The target is shikimate kinase from Mobiluncus mulieris.

Target sequence: MMASHLALVSLPGAHLVDLARLLGERSGWPVIEVHEAADLLKADLTQPGIWVLPSNILETPVANRVEEFQVEGGRLIFVSMTWEDSWKAATAGMAPHESGLPWRATYRQLARERMRCLRKLADSEVSGNGTLAEVADRIEAEFGGKPV

Starting minibinder sequence: MDDKELEEVKEDLEDGGELVEESKDKKQEFFFIELAKVYLRNFLEKLLKTSGDAKKLIKELKKLVKKEYEEVKNSPAERKVYEELLEVIEEFLK

A model of the two together, with the target as the first chain:
């Protein structure tokens, strides 16, 4: 059995679990959701599956674990989205608060830096625009059909 | 940097704590905790670069945040925010 070592990462709010479930249905591989970045420090990186990573994976020692995943043959894909869409999704369901506070501007800064760093860390970048099926198609094209 | 600016930062951090308390789930709590920490780091980095009295001001901010932490008794989520913020402040006092 060929192991699938695919990991997905994006900004908060990208619906990566739903995307991973669709990819899992197509490939037959399990979905492994990592809820907190610190959980990667103890994770079994050899476990085959479609991993969903949190967005705050860029600091040592967690970043080193992500690189270990890649050295072991794992493919890290950055599923891109705009910081504006991420903000809207991450704050969904909250009552309106006074806008113009530093939180949105602070997030803009955080998100832009995070996107820059994720582009450097990831093996590939695919657009998160469109339907889940369209995004899944892009990932499968990027993966080259190897793991199935 | 004067006492009014420090009080404004304290108030912004308190607003962050309230947003964490109002969060609908753990994912949203983590989002706002991370955001509050970034806000605070940005302020402290700026302070170190622009003020000859930075360490004194950072110690004063620590006292303000600690006072608020001790006053927050009934919200484990909000208490966690202040614990995380105090850890950030300690990094800058080392």
């Amino acid at each position: 059995m060929m192991a699938s070592h695919l990991a997905l990462v994006s900004l908060p709010g990208a619906h990566l679990v739903d995307l991973a479930r669709l990819l899992g249905e197509r490939s037959g591989w399990p979905v492994i959701e990592v809820h907190e970045a610190a959980d990667l420090l103890k994770a079994d990186l050899t476990q085959p599956g479609i991993w969903v990573l949190p967005s705050n994976i860029l600091e040592t020692p967690v970043a080193n674990r992500v690189e270990e995943f890649q050295v072991e043959g794992g493919r890290l894909i950055f599923v891109s989205m705009t910081w504006e869409d991420s903000w809207k999704a991450a704050t969904a369901g909250m009552a309106p608060h006074e806008s113009g506070l530093p939180w949105r501007a602070t997030y803009r800064q955080l998100a832009r830096e995070r996107m820059r760093c994720l582009r450097k860390l990831a093996d590939s970048e695919v657009s998160g625009n469109g339907t889940l099926a369209e995004v899944a198609d892009r990932i499968e094209a990027e993966f080259g059909g190897k793991p199935v | 940097m004067d006492d009014k600016e420090l009080e404004e930062v304290k108030e912004d951090l308190e607003d962050g704590g309230e947003l964490v308390e109002e969060s609908k789930d753990k994912k949203q709590e983590f989002f706002f905790i991370e955001l509050a920490k970034v806000y605070l780091r940005n302020f402290l980095e700026k302070l170190l670069k622009t003020s000859g009295d930075a360490k004194k001001l950072i110690k004063e901010l620590k006292k303000l945040v600690k006072k608020e932490y001790e006053e927050v008794k009934n919200s484990p989520a909000e208490r966690k925010v202040y614990e995380e913020l105090l850890e950030v402040i300690e990094e800058f006092l080392k």

Every structure and outcome described here is a model's prediction, not an experimental result.

## Round 1: E22T

With E22T, the modelled complex seems about as tightly bound as before. The glutamate, on the binder's first helix, only grazes the target's M94, and threonine does the same. Its charge and length appear to contribute little. The starting design remains the reference, the best design so far, on which each round builds.

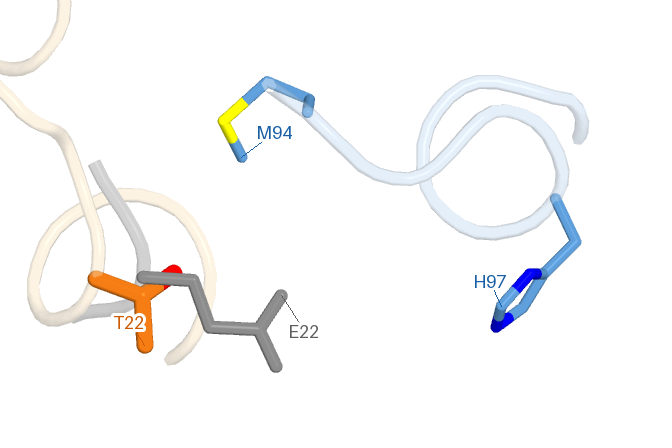
E22T near the target's M94 and H97, with the old side chain gray, the new one orange and target residues blue. Here and below, any dashes link polar atoms that lie close in one sampled model; the discussion ignores those that don't recur across predictions.

## Round 2: G16L, L19I, F30N, E34L

For G16L, L19I, F30N and E34L together, the predicted binding outlook is strongly negative. In the reference, the binder's L19 rests against the target's H97 and W103, and F30 against its E36. G16 brushes the target's W103, and E34 its N56 and R114. The variant cannot be placed reliably, so there are no new contacts to read and no single mutation to blame. All four are dropped.

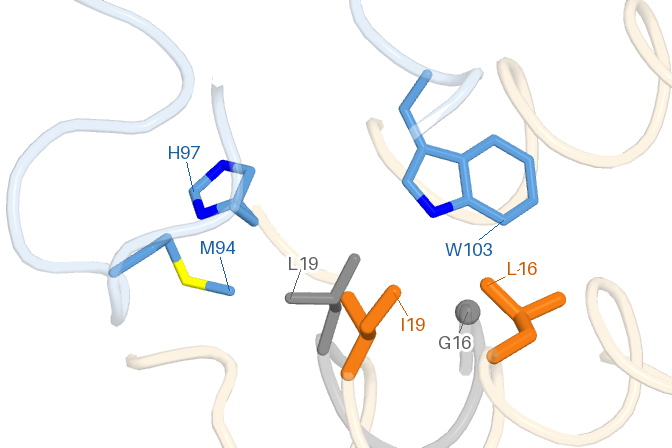
L19I and G16L with the target's M94, H97 and W103.

## Round 3: E34L

Evaluated alone, E34L is predicted to hurt binding. On the binder's second helix, leucine turns a glancing contact into packing against the target's L110 and R114. Other contacts rearrange, however, and the binder's Q28 loses the target's M94 while F31 loses its W87. Removing a negative charge near an arginine may also cost something. A new hydrophobic contact need not improve the whole interface, and the reference keeps E34.

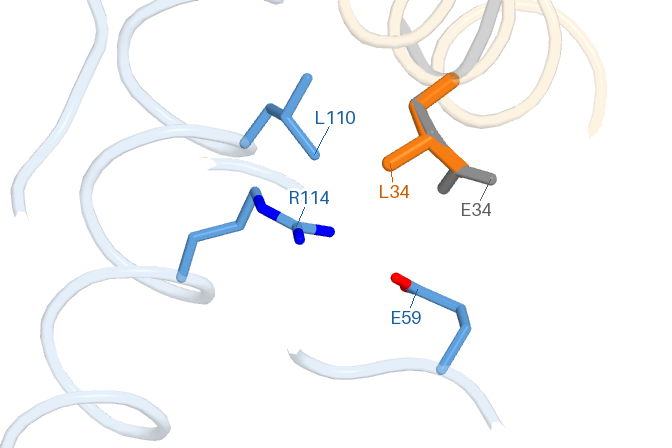
E34L with the target's E59, L110 and R114, the old binder laid onto the new pose.

## Round 4: D2G, E29A, F30A, V81A

With D2G, E29A, F30A and V81A, the complex is predicted to be more tightly bound. Of these binder residues, only F30 has a steady target contact, against E36, and alanine gives it up. An aromatic ring may be a poor partner for that carboxylate, and removing two acidic residues may help too, but the contacts do not explain the gain. All four mutations enter the reference.

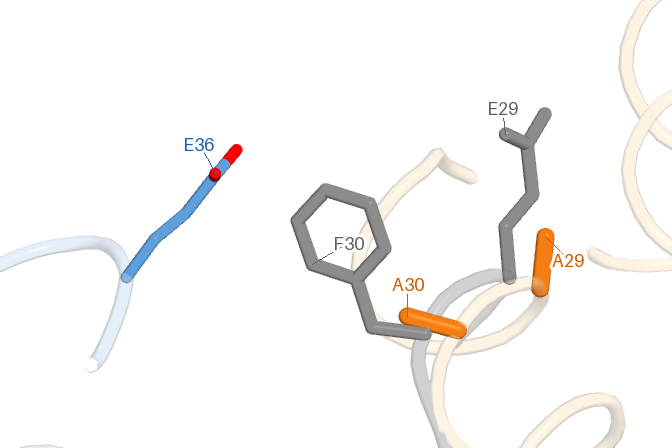
F30A and E29A with the target's E36.

## Round 5: E22P

The computed binding outlook for E22P is strongly negative. The binder loses only faint contacts with the target's M94 and H97. Since threonine is tolerated here, the likelier cause is the backbone: proline lacks the amide hydrogen a helix needs and may distort the first helix. The reference is unchanged.

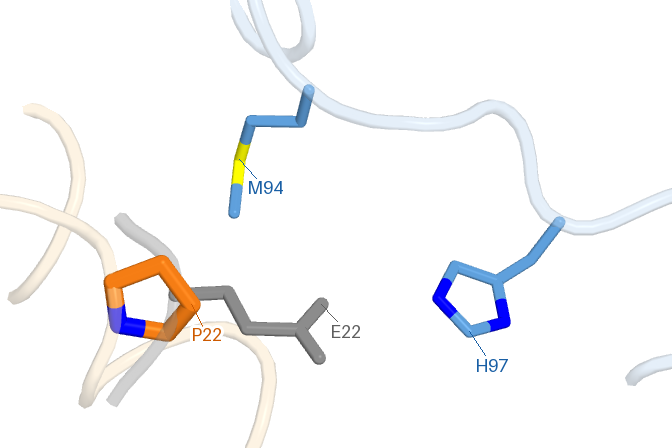
E22P with the target's M94 and H97.

## Round 6: A36G

When A36G is evaluated, it neither helps nor hurts predicted binding. The alanine methyl on the binder's second helix presses against the target's W103, which glycine scarcely reaches. Meanwhile, the binder's D15 gains a hydrogen bond to the target's S99, and L35 loses its T106. These changes may offset one another, and A36 stays.

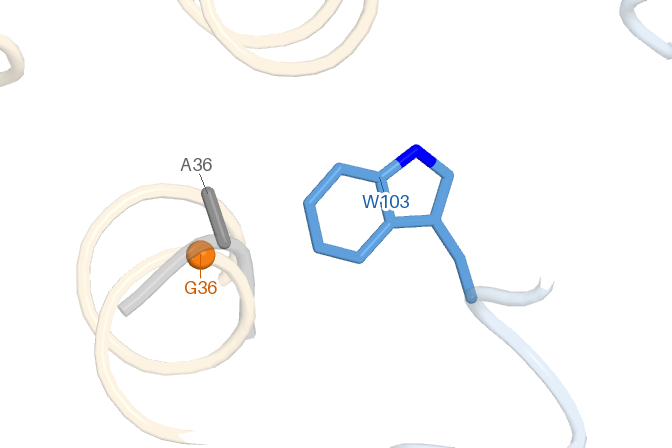
A36G with the target's W103.

## Round 7: L35F

With L35F, the modelled complex seems far more loosely bound. The leucine on the binder's second helix nestles against the target's W103, T106 and Y107. With phenylalanine, no dependable binding arrangement emerges. Both residues are hydrophobic, so shape is the probable issue, with a larger, rigid ring failing to fit where leucine does. L35 is retained.

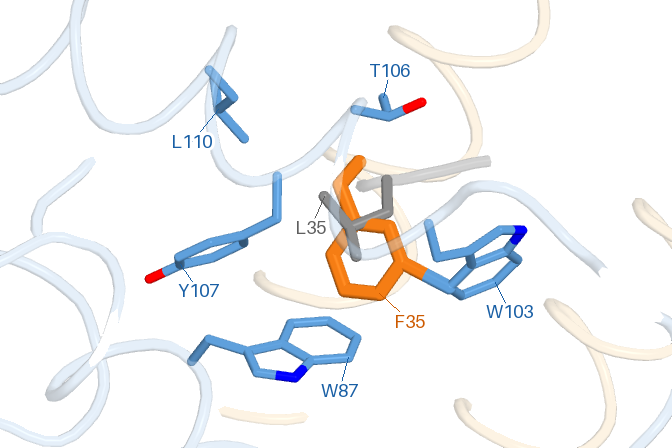
L35F with the target's W87, W103, T106, Y107 and L110.

## Round 8: D15W, Q28I, A36W

For D15W, Q28I and A36W, the predicted binding outlook is roughly neutral. The binder's new W15 lies against the target's H97 and W103, and W36 keeps alanine's contact with W103. Isoleucine at binder position 28 reaches the target's P12 but cannot make glutamine's hydrogen bonds to the backbone of A90 and A92.

The binder also shifts, pulling L19 off the target's W103 and F31 off its W87 and A90. The added bulk seems to trade old contacts for new ones, and the set is not kept.

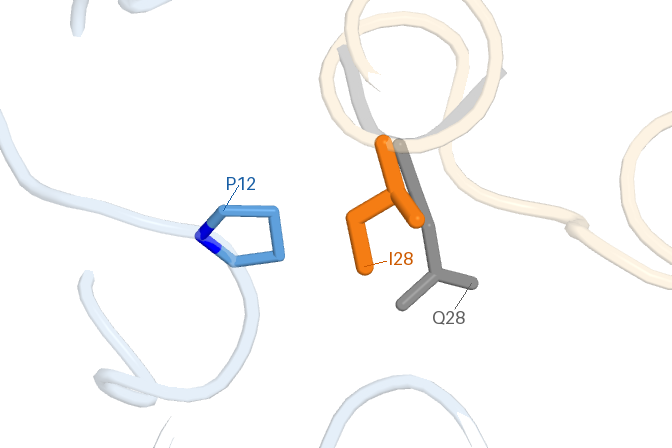
Q28I with the target's P12, the old binder laid onto the new pose.

## Round 9: D12M

On evaluation, D12M is predicted to help binding. The aspartate on the binder's first helix only skims the target's L101, P102 and W103. Methionine settles against P102 and W103, and the binder's D15 gains a hydrogen bond to that tryptophan. A flexible, nonpolar side chain plausibly suits this hydrophobic patch better than a short, charged one. This variant becomes the reference.

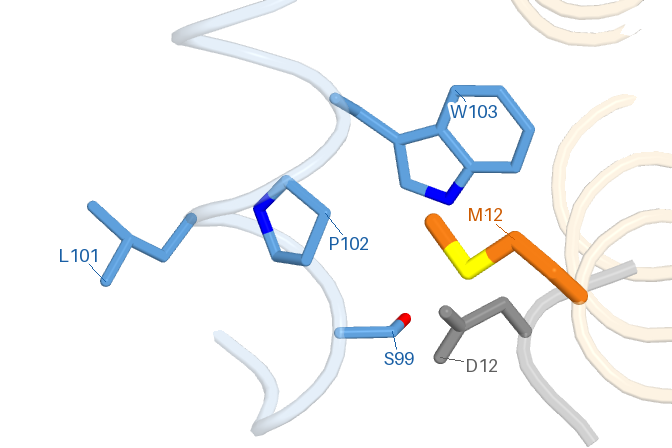
D12M with the target's S99, L101, P102 and W103.

## Round 10: L19F, E22T, E78K

With L19F, E22T and E78K, the modelled complex seems more tightly bound. Phenylalanine keeps leucine's contacts with the target's M94 and W103 and adds P96. The binder's T22 still only grazes M94, and position 78, on its fourth helix, has no lasting target contact. Nearby, the binder's E11 and Y39 pick up the target's L101, while M12 loses its P102.

The broader ring at binder position 19 is a plausible source of the gain, especially as E22T was neutral alone, but it is not separated from E78K. All three are carried forward.

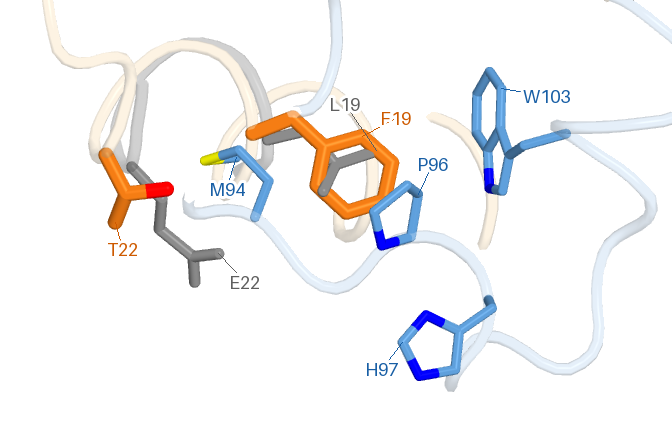
L19F and E22T with the target's M94, P96, H97 and W103.

## Round 11: D15V, F19Y, T22S, A30K

The computed binding outlook for D15V, F19Y, T22S and A30K is strongly negative. The binder's V15 touches the target's H97, S99 and W103 but forfeits aspartate's hydrogen bonds. Y19 swaps the target's P96 for H97, S22 remains marginal, and K30 forms a salt bridge with the target's E36.

Elsewhere, the binder's E11 and Y39 lose the target's L101, and Y39 also leaves W103. The salt bridge does not rescue the set, though the culprit is uncertain. The reference stands.

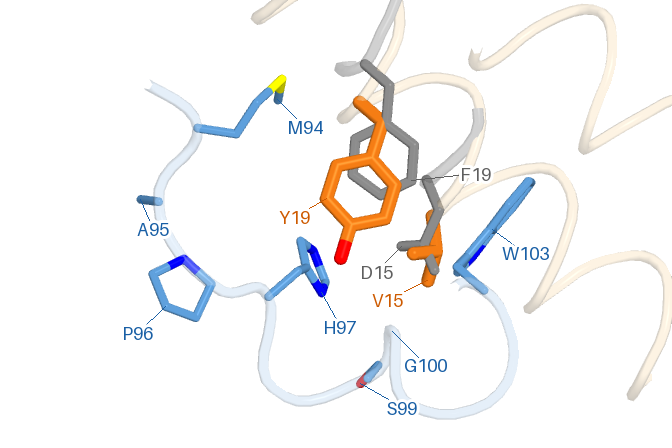
D15V and F19Y with the target's M94, A95, P96, H97, S99, G100 and W103.

## Round 12: M12D

Evaluating the reversal M12D predicts serious harm to binding. Methionine lies against the target's W103, whereas aspartate makes no stable contact. The binder's D15 also loses its hold on W103, and E11 leaves the target's L101. Position 12 has now been changed alone in both directions, good evidence that methionine helps support this stretch of the first helix against the target. M12 stays.

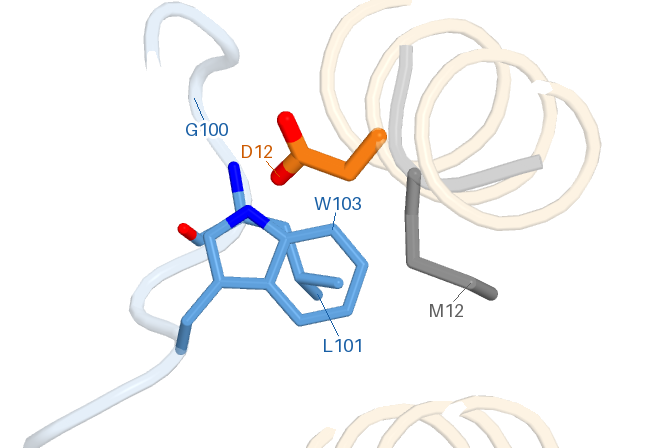
M12D with the target's G100, L101 and W103.

## Round 13: D15V, F32M, K56E

With D15V, F32M and K56E, the complex is predicted to be more tightly bound. The binder's V15 gives up hydrogen bonds to the target's S99 and W103 but keeps nonpolar contact with the tryptophan. Methionine at binder position 32 meets the target's A90 and Y107, where phenylalanine met T91 and M94. Position 56, on the binder's third helix, stays clear of the target.

The binder's F19 now reaches the target's W87, and E18 its M94, perhaps because the slimmer methionine makes room. In exchange, the binder's F31 leaves W87, Q28 loses the target's A92 and M94, and D25 approaches the like-charged target residue E33. D15V also appeared in round 11, so its companions evidently matter. The trio becomes the reference.

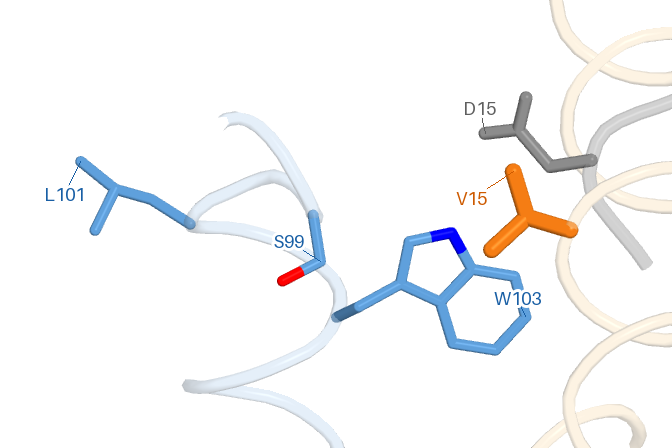
D15V with the target's S99, L101 and W103.

## Round 14: F19R, F31H, L35F

For F19R, F31H and L35F, the predicted binding outlook is strongly negative, and the model finds no trustworthy placement. In the reference, the binder's F19 sits among the target's W87, T91, M94 and W103, and F31 among its L11, P12, Y107, L110, A111 and R114. Charged arginine and polar histidine probably suit these largely nonpolar sites poorly. However, L35F was very damaging alone and could account for the result. None is kept.

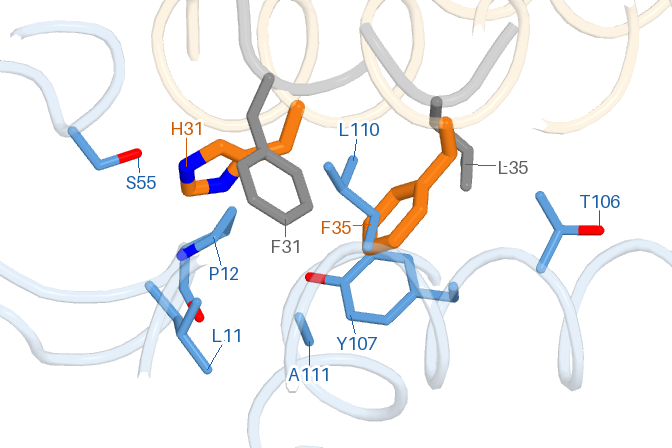
F31H and L35F with the target's L11, P12, S55, T106, Y107, L110 and A111, the variant laid onto the earlier design's pose.

## Round 15: V15D, F19I, M32F

Evaluated together, V15D, F19I and M32F are predicted to hurt binding badly. The binder shifts, and its D15 forms hydrogen bonds with the target's H97, S99 and W103. The binder's I19 loses the target's W87 and T91, which F32 takes over.

An earlier reference already had D15 and F32, so suspicion falls on isoleucine, whose branched shape may replace the flat ring poorly, though it is not tested alone. The reference holds.

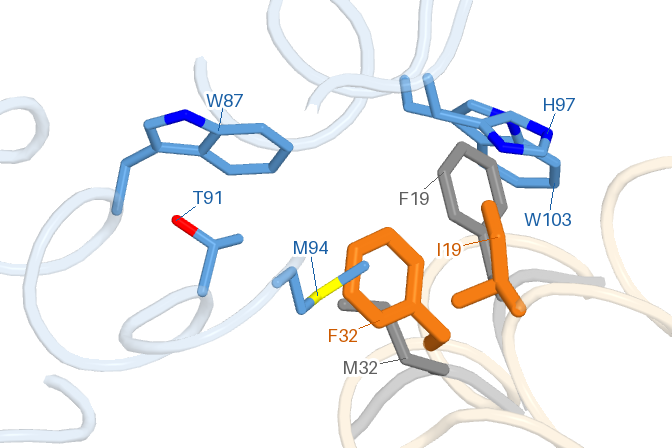
F19I and M32F with the target's W87, T91, M94, H97 and W103, the old binder laid onto the new pose.

## Round 16: F19N, K24R, M32L

With F19N, K24R and M32L, the modelled complex seems far more loosely bound. The binder moves, and its small, polar N19 touches the target's M94 and E98 but neither tryptophan. L32 trades the target's A90 and Y107 for M94. In a binder loop, K24 only brushed the target's H15, while R24 makes a hydrogen bond to the backbone of its A92. That bond probably cannot repay the lost hydrophobic packing, and the set is discarded.

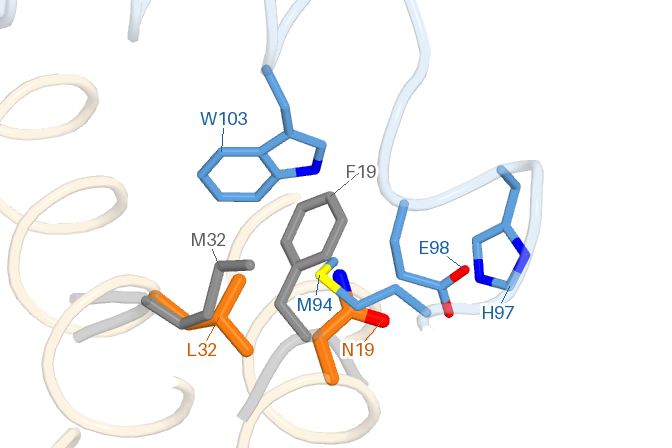
F19N and M32L with the target's M94, H97, E98 and W103, the old binder laid onto the new pose.

## Round 17: K80E

The computed binding outlook for K80E is about neutral. Neither lysine nor glutamate at this spot on the binder's fourth helix touches the target consistently, which likely explains why reversing the charge matters so little. The reference keeps K80.

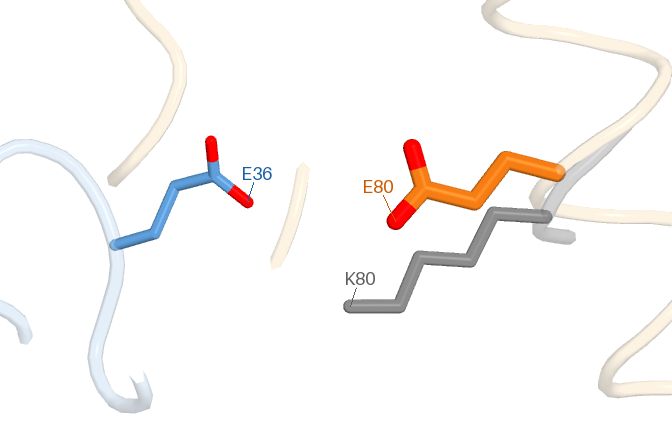
K80E with the target's E36.

## Round 18: Q28M, F31L, E34G

When Q28M, F31L and E34G are evaluated, predicted binding suffers greatly and the binder's placement becomes uncertain. Methionine cannot reproduce the hydrogen bond from the binder's Q28 to the target's A90 backbone. Leucine offers less surface than F31 to the pocket around the target's P12 and Y107. Glycine removes the salt bridge that the binder's E34 now makes with the target's R114, and may loosen the helix. Any of these could contribute, and none is adopted.

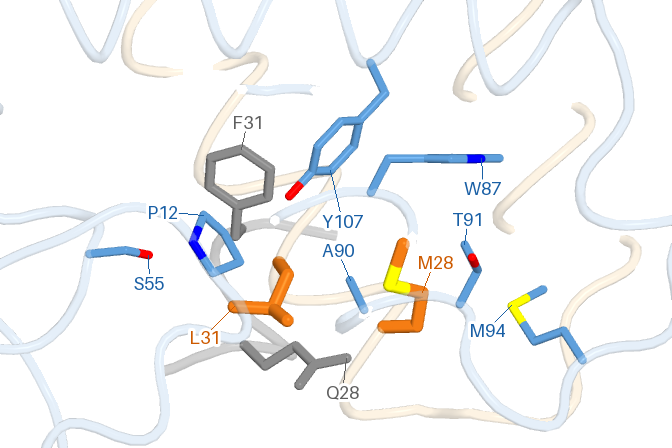
F31L and Q28M with the target's P12, S55, W87, A90, T91, M94 and Y107.

## What this target wants

The best design is the reference from round 13, with a confidently modelled interface and far better predicted binding than the start. It carries D2G, D12M, D15V, L19F, E22T, E29A, F30A, F32M, K56E, E78K and V81A.

Final sequence: MGDKELEEVKEMLEVGGEFVETSKDKKQAAFMIELAKVYLRNFLEKLLKTSGDAKELIKELKKLVKKEYEEVKNSPAKRKAYEELLEVIEEFLK

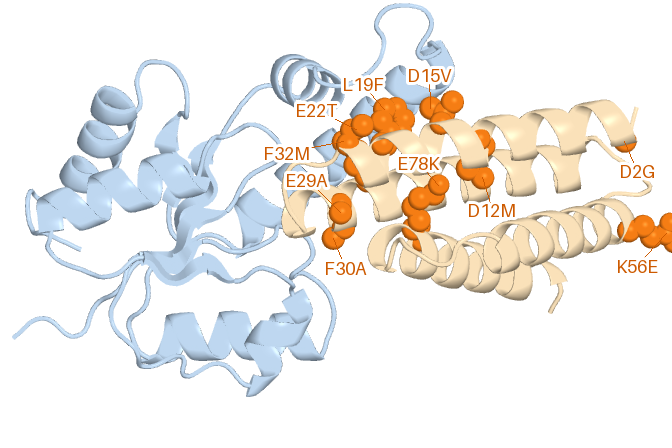
The whole final complex, with the target pale blue, the binder pale orange and side chains that differ from the start as orange spheres.

The predictions favor a hydrophobic face, built from the binder's first two helices, around the target's W103. The binder's M12, V15, F19, L35 and Y39 all meet that ring, while F31 and M32 extend the surface to the target's Y107. The firmest evidence supports methionine over aspartate at binder position 12 and leucine over phenylalanine at 35. Phenylalanine at 19 and 31, valine at 15 and methionine at 32 are favored only on the evidence of combined mutations.

Around this core, the favored design keeps polar partners: the binder's Q28 for the target's A90 backbone, E34 for R114, N42 for Q109, and K26 and K27 for the acidic E36 and E33, respectively.

The predictions argue against proline at binder position 22, leucine at 34 and, less certainly, polar or charged residues at 19 and 31. They also caution against accepting a new hydrogen bond or salt bridge at the expense of the hydrophobic fit.